# Changes to a minibinder against a DUF3081 protein

The target was a DUF3081 domain-containing protein from Pseudoalteromonas.

Target sequence: MKNELDSRFLLTVFEHIQKNGEVTSDGKRYQGVTAFADPDGYTIYLQGSGVLLRSGFHNTYHLDYKHDKHKDDLIKKLEYIYKEANA

Starting binder sequence: MKDLFKQIERALKEVRRIIEEIAKVTDDEELVENARLWAKALYNLAERLKKNAEEGDDAEAEKELKALLRRIIRFARHLRKILRELKAKQ

Folding the sequences together gives this model.
């Protein structure tokens, strides 16, 4: 199965949130997703719906969640933001 | 603040230089593409923070730009490690 949440997708979403979001204590928030970066310069985080997504340099990601419905909700928000960024 | 902008520009230039060296010593196109994607993301963030500094609170903007500079320097360090490892395999 293809990696549908690759670096191009996740960085596009991250940048869109940074451009359009409101400042928060942790980063910027837009459309229910908070985006912030790790000090290492190549790791980003996307957080929403009770889920934390961590994106790594090698086109990989990790999701920390308790329920599948929370994960599905976050992914839908990310897809919406991605489509908006490409419009 | 202008000195900080120059430091960021120099760091981003160094990142791009390292990526070009990596491209010369590997045929791993995904590695090079990912490095360029991350470099572009850092460049875009730098441009947005510079714009915010022109329109907002200089103290907060300086803090954000310093944090960004540290991230760019660490990314360059990571890329240099990759380059050393690739050259060692030649």
């Amino acid at each position: 199965m293809k990696n549908e949440l690759d670096s191009r997708f996740l960085l596009t979403v991250f940048e869109h949130i940074q451009k359009n979001g409101e400042v928060t204590s942790d980063g910027k928030r837009y459309q229910g997703v908070t985006a912030f970066a790790d000090p290492d310069g190549y790791t980003i985080y996307l957080q929403g719906s009770g889920v934390l997504l961590r994106s790594g340099f090698h086109n990989t990601y990790h999701l920390d969640y308790k329920h599948d419905k929370h994960k599905d909700d976050l992914i839908k928000k990310l897809e919406y933001i991605y489509k908006e960024a490409n419009a | 603040m202008k000195d900080l902008f120059k430091q960021i520009e120099r760091a981003l230039k160094e990142v791009r230089r390292i990526i070009e060296e990596i491209a010369k010593v590997t045929d791993d196109e995904e590695l090079v593409e990912n490095a360029r994607l991350w470099a572009k993301a850092l460049y875009n963030l730098a441009e947005r923070l510079k714009k915010n500094a022109e329109e907002g609170d200089d103290a907060e903007a300086e803090k954000e730009l310093k944090a960004l500079l540290r991230r760019i320097i660490r990314f360059a360090r990571h890329l240099r490690k990759i380059l050393r490892e690739l050259k060692a395999k030649q």

Nothing was measured in the laboratory: all structures and effects on binding are a model's predictions.

1. The binder's Leu37, which lay against the target's Arg8, was changed to Ser. The variant scored far below the starting design, which remained the baseline. The model could no longer place the binder with confidence, perhaps because small, polar serine cannot cover the hydrocarbon stretch of arginine as leucine does.

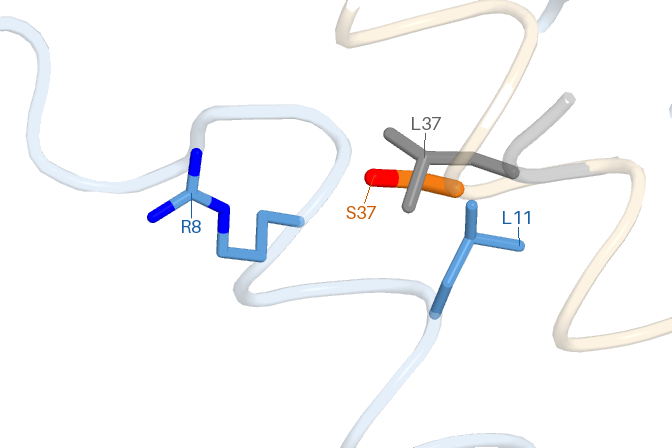
Leu37 to Ser, with the old side chain in gray, the new one in orange and target residues Arg8 and Leu11 in blue. Throughout, dashed lines are the polar contacts of just the one model drawn; a bond that most other predictions lack is treated as absent in the text.

2. This variant combined Leu37 to Ile, Leu42 to Ile, Arg48 to Ala and Phe75 to His. On the target, these binder residues had respectively touched Arg8; Gly41, faintly; Gln18 and Lys19; and Gly41, Tyr42 and Phe57. It was predicted to bind much worse than the baseline, and its placement was uncertain. A more polar ring at 75 may have suited that patch poorly, but no change was isolated.

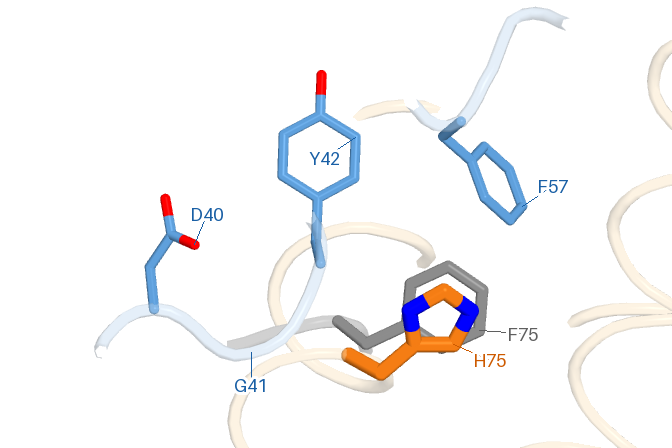
Phe75 to His, beside the target's Asp40, Gly41, Tyr42 and Phe57.

3. Leu37 to Pro altered the binder residue resting on the target's Arg8, and Asn52 to Pro altered one without a consistent partner. The pair was predicted to be very harmful, and no reliable complex emerged. Proline lacks the backbone NH needed for helical hydrogen bonding, so it probably disrupted the binder's second helix, where both positions lie.

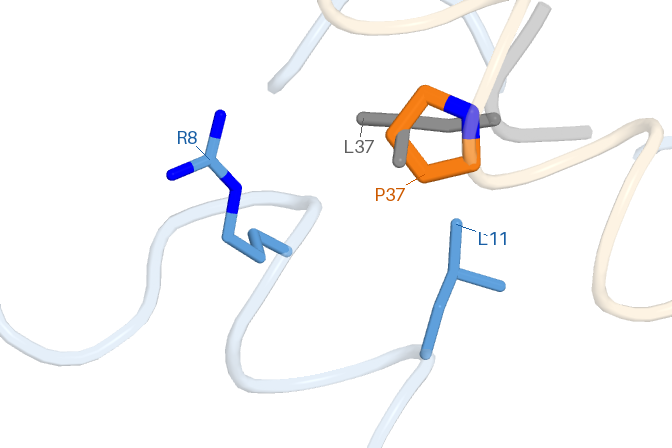
Leu37 to Pro, near the target's Arg8 and Leu11.

4. Arg48 to Phe, in the binder's second helix, came with Arg74 to Gly, in its third. The former arginine had touched the target's Gln18 and Lys19, and the latter its Asp40. The variant scored far above the baseline and replaced it. Phe48 lay against the target's Lys19, while Gly74 skimmed its Pro39 to Gly41 loop. The binder's Leu45 reached target Gln18, its Glu64 formed a salt bridge with target Lys28, and its Phe75 shared a backbone hydrogen bond with target Asp40, although its Trp38 lost target Thr43. Removing positive charge beside a lysine may have helped, as may making room for the loop.

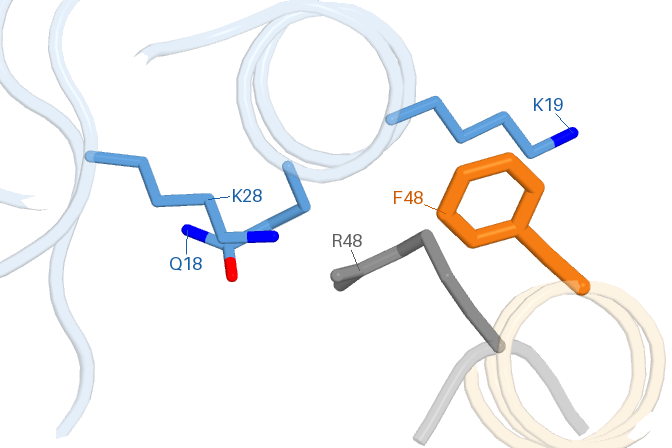
Arg48 to Phe, with the target's Gln18, Lys19 and Lys28.

5. The binder changes were Asn34 to Leu, Ala35 to Tyr, Leu37 to Glu and Glu64 to Asp. Asn34 had hydrogen-bonded to the target's Ser7 and Phe57 backbone, and the others had met its Phe57, Arg8 and Lys28, respectively. By the model, this variant was much less likely to bind. It had no dependable placement, plausibly because leucine cannot make those hydrogen bonds and tyrosine needs far more room than alanine.

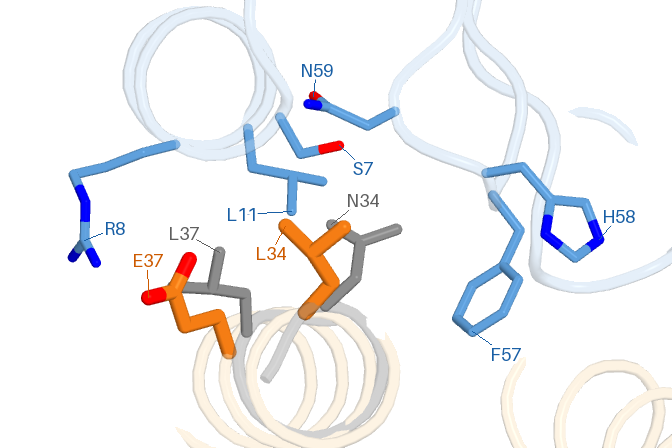
Asn34 to Leu and Leu37 to Glu, overlaid on the earlier design's pose near the target's Ser7, Arg8 and Phe57.

6. In the binder's third helix, Glu64 to Arg was paired with Phe75 to Met. Glu64 had formed the salt bridge to the target's Lys28, and Phe75 had engaged its Asp40 backbone, Gly41 and Phe57. The result was greatly inferior by the score, with no trustworthy bound position. Charge repulsion from the lysine or loss of the aromatic ring could account for this.

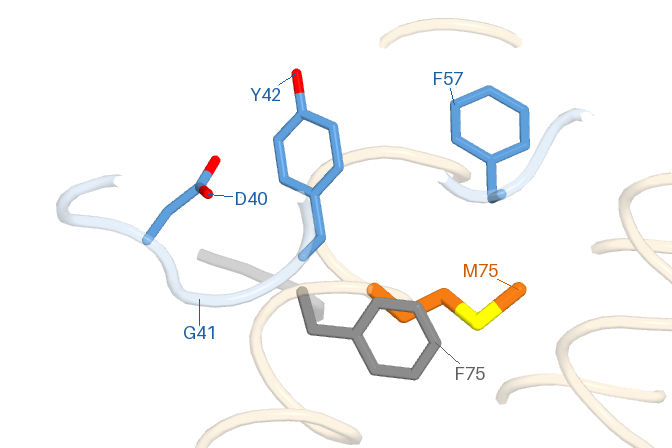
Phe75 to Met, with the target's Asp40, Gly41, Tyr42 and Phe57.

7. The binder received Glu30 to Asn, Leu31 to Ala, Trp38 to Tyr and Ala41 to Ser. The old residues' target partners were, in order, Asn59, marginally; Phe57; Leu11, Tyr42, Ile44 and Phe57; and Leu11 and Glu15. Predicted binding was far worse, and the model settled on no convincing complex. The smaller side chains at 31 and 38 probably left hydrophobic surface uncovered.

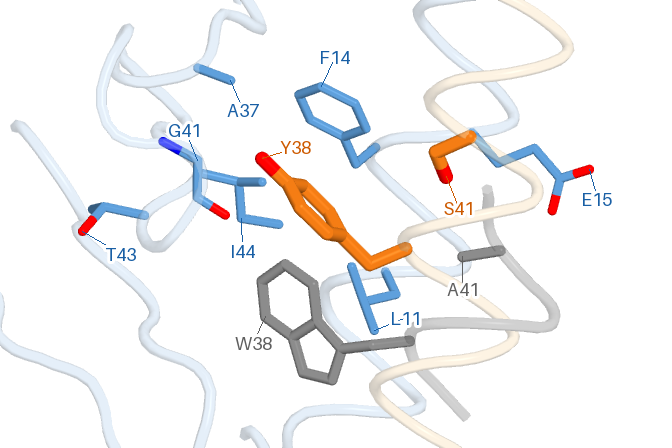
Trp38 to Tyr and Ala41 to Ser, near the target's Leu11, Phe14, Glu15 and Ile44.

8. This variant carried Asn34 to Asp, Leu42 to Tyr, Leu49 to Arg and His78 to Lys. The binder's Asn34 had bonded to target Ser7 and the Phe57 backbone, its His78 had touched target Tyr42 and Phe57, and neither leucine had a steady partner. Superior by the score, it became the baseline. Asp34 hydrogen-bonded to the target's Ser7 and Asn59 backbone, binder Tyr42 to the target's Gly41 backbone, and Arg49 to the target's Gln18. Lys78 still touched target Tyr42. The added bonds may have outweighed both Arg49's nearness to the target's like-charged Lys28 and binder Phe75's loss of target Asp40 and Gly41.

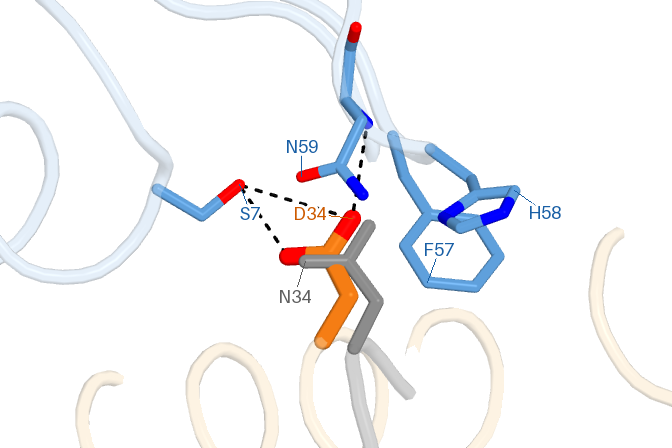
Asn34 to Asp, with the target's Ser7, Phe57, His58 and Asn59.

9. Ala35 to Ile accompanied Arg71 to Leu. The binder's alanine had touched the target's Phe57, while its arginine had lain along target Ala37, Pro39 and Gly41 and hydrogen-bonded to the Asp38 backbone. The variant scored below the baseline. Leu71 kept only target Ala37, and Ile35 merely brushed target Tyr42. Despite new hydrogen bonds elsewhere, the binder's Asp34 and Trp38 lost target Phe57, suggesting that the bulkier isoleucine displaced that ring.

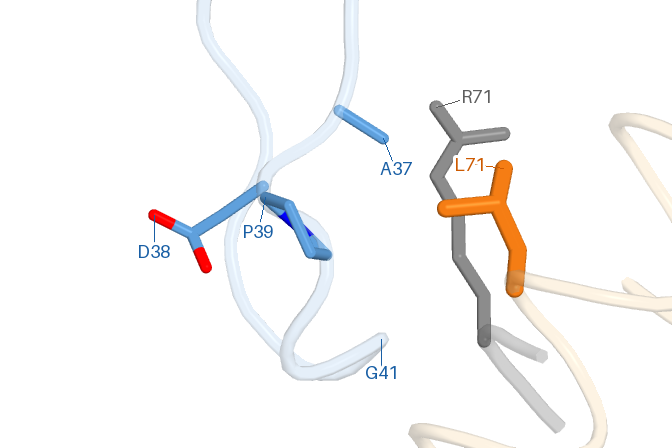
Arg71 to Leu, beside the target's Ala37, Asp38, Pro39 and Gly41.

10. Leu31 to Gln changed a binder residue nestled against the target's Phe57 and His58. This alone was predicted to be very harmful, leaving the binding arrangement unresolved. A polar amide is likely a poor substitute for leucine against those rings.

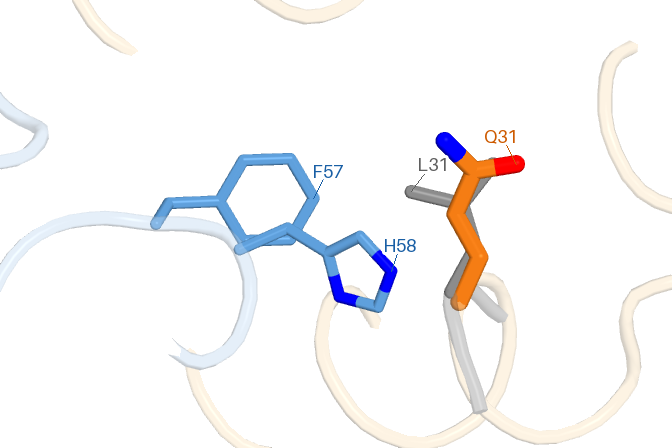
Leu31 to Gln, overlaid on the earlier design's pose beside the target's Phe57 and His58.

11. The binder changes were Asp28 to Asn, Trp38 to Leu, Phe48 to Gln and Arg70 to Ile. Trp38 had spanned the target's Leu11, Tyr42, Thr43, Ile44, Gly56 and Phe57. Phe48 had touched target Lys19, while Asp28 and Arg70 had only grazed target His58 and Pro39, respectively. The model rated binding far less likely and could not position the variant reliably. Losing the broad tryptophan ring is the likeliest cause, though it was not tested alone.

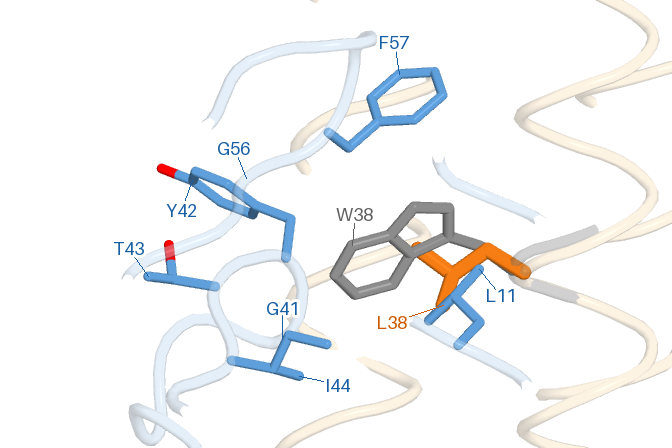
Trp38 to Leu, overlaid on the earlier design's pose near the target's Leu11, Tyr42, Ile44 and Phe57.

12. Asp28 to Tyr, in a binder loop, came with Leu45 to Tyr, in the second helix. The aspartate had brushed the target's His58, and the leucine had rested on its Glu15 and Gln18. The pair scored far below the baseline and gave no well-defined complex. Tyrosine may have been too bulky at either site.

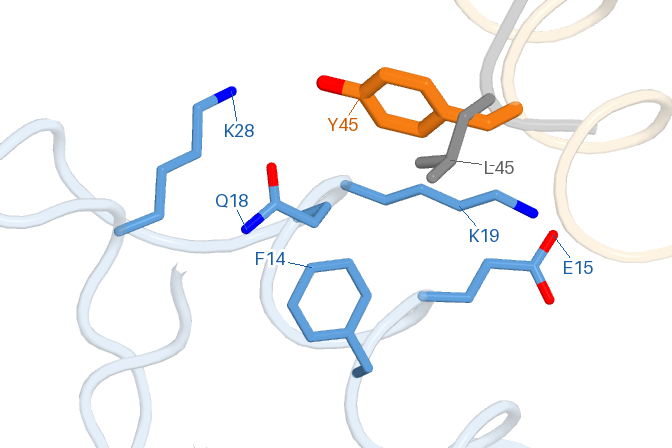
Leu45 to Tyr, near the target's Phe14, Glu15, Gln18 and Lys19.

13. Arg71 to Trp and Lys78 to Trp were made together in the binder. Arg71 had held the target's Ala37 to Gly41 stretch, and Lys78 had touched its Tyr42. The variant was predicted to bind much worse. Trp71 met target Phe14, Gln18 and Ala37 but gave up the loop. Trp78 touched target Tyr42 and Phe57, while the binder's Leu79 and Ile82 lost that phenylalanine. The large rings apparently gained contacts at the expense of better ones.

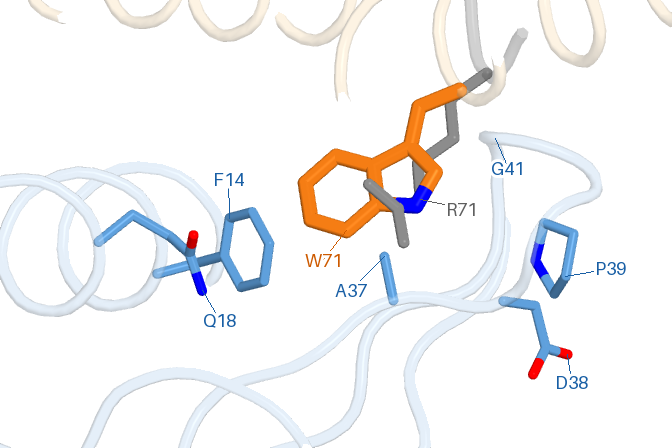
Arg71 to Trp, with the target's Phe14, Gln18, Ala37, Asp38, Pro39 and Gly41.

14. The binder's Ala41, only just reaching the target's Leu11 and Glu15, was changed to Leu. The change was predicted to be helpful and joined the baseline. Leu41 sat against the target's Phe14 and Glu15, probably filling space that alanine had left empty, although binder Trp38 lost target Gly56.

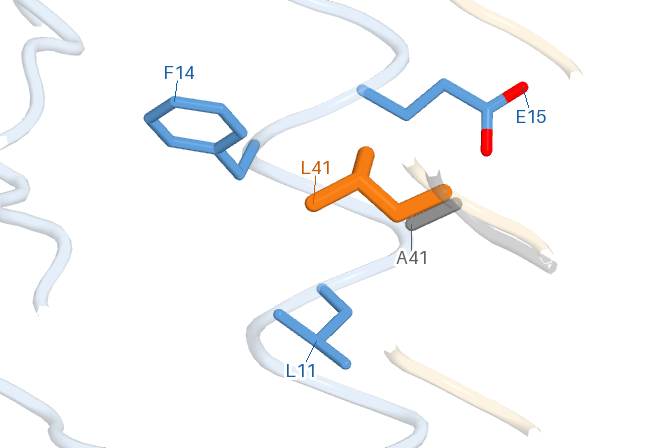
Ala41 to Leu, beside the target's Leu11, Phe14 and Glu15.

15. The binder's Tyr42, which touched the target's Gly41 and hydrogen-bonded to its backbone, was changed to Phe. The variant scored about level with the baseline, which was kept. Phe42 only grazed that glycine, while small gains appeared elsewhere, including a bond from binder Asp34 to the target's His58 backbone. The hydroxyl's bond thus seemed dispensable or readily offset.

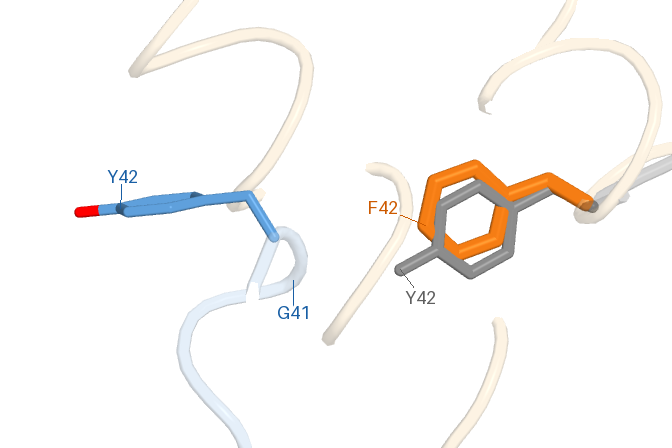
Binder Tyr42 to Phe, beside the target's Gly41 and Tyr42.

16. Glu30 to Tyr was combined with Leu41 to Ile. The binder's glutamate had touched the target's His58, and its leucine the target's Phe14 and Glu15. By the score, the variant was far inferior, and its placement was doubtful. Isoleucine branches nearer the backbone and may have fitted poorly, but the tyrosine could equally be responsible.

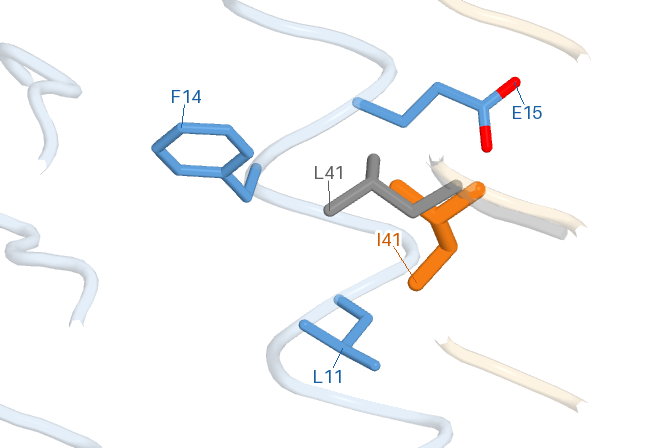
Leu41 to Ile, overlaid on the earlier design's pose near the target's Leu11, Phe14 and Glu15.

The best design was variant 14, which scored far above the start and had a confidently predicted interface. It carried Asn34 to Asp, Ala41 to Leu, Leu42 to Tyr, Arg48 to Phe, Leu49 to Arg, Arg74 to Gly and His78 to Lys.

Final binder sequence: MKDLFKQIERALKEVRRIIEEIAKVTDDEELVEDARLWAKLYYNLAEFRKKNAEEGDDAEAEKELKALLRRIIGFARKLRKILRELKAKQ

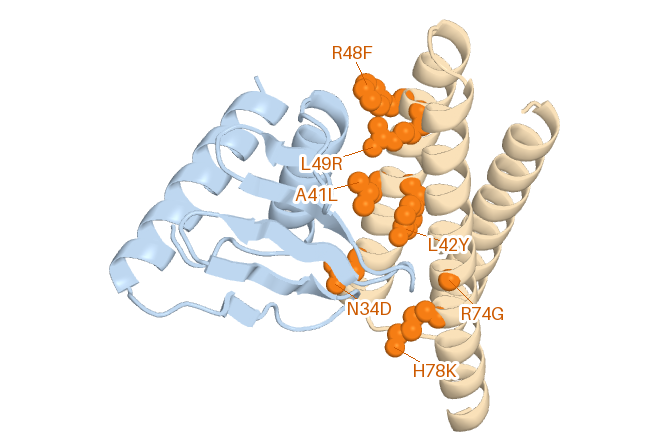
The final complex, with the target in pale blue, the binder in pale orange and side chains that differ from the start as orange spheres.

The predictions favor a binder with a hydrophobic face on its second helix. Single changes support leucine at 31, against the target's Phe57 and His58; at 37, against its Arg8; and at 41, against its Phe14 and Glu15. Contacts and combined changes suggest keeping a broad Trp38 and a small Ala35, which join the binder's Phe75, Leu79 and Ile82 around the target's Phe57.

Around that core, the predictions favor a hydrogen-bonding residue at 34 for the target's Ser7, an acid at 64 for its Lys28, and arginine at 71 for the backbone around its Asp38. The binder's Phe48 and Gly74 are supported only as a pair, and either tyrosine or phenylalanine serves at 42. The predictions argue against polar replacements at 31 and 37 and, less directly, against proline in the second helix or large side chains at 35 and large rings at 45, 71 and 78.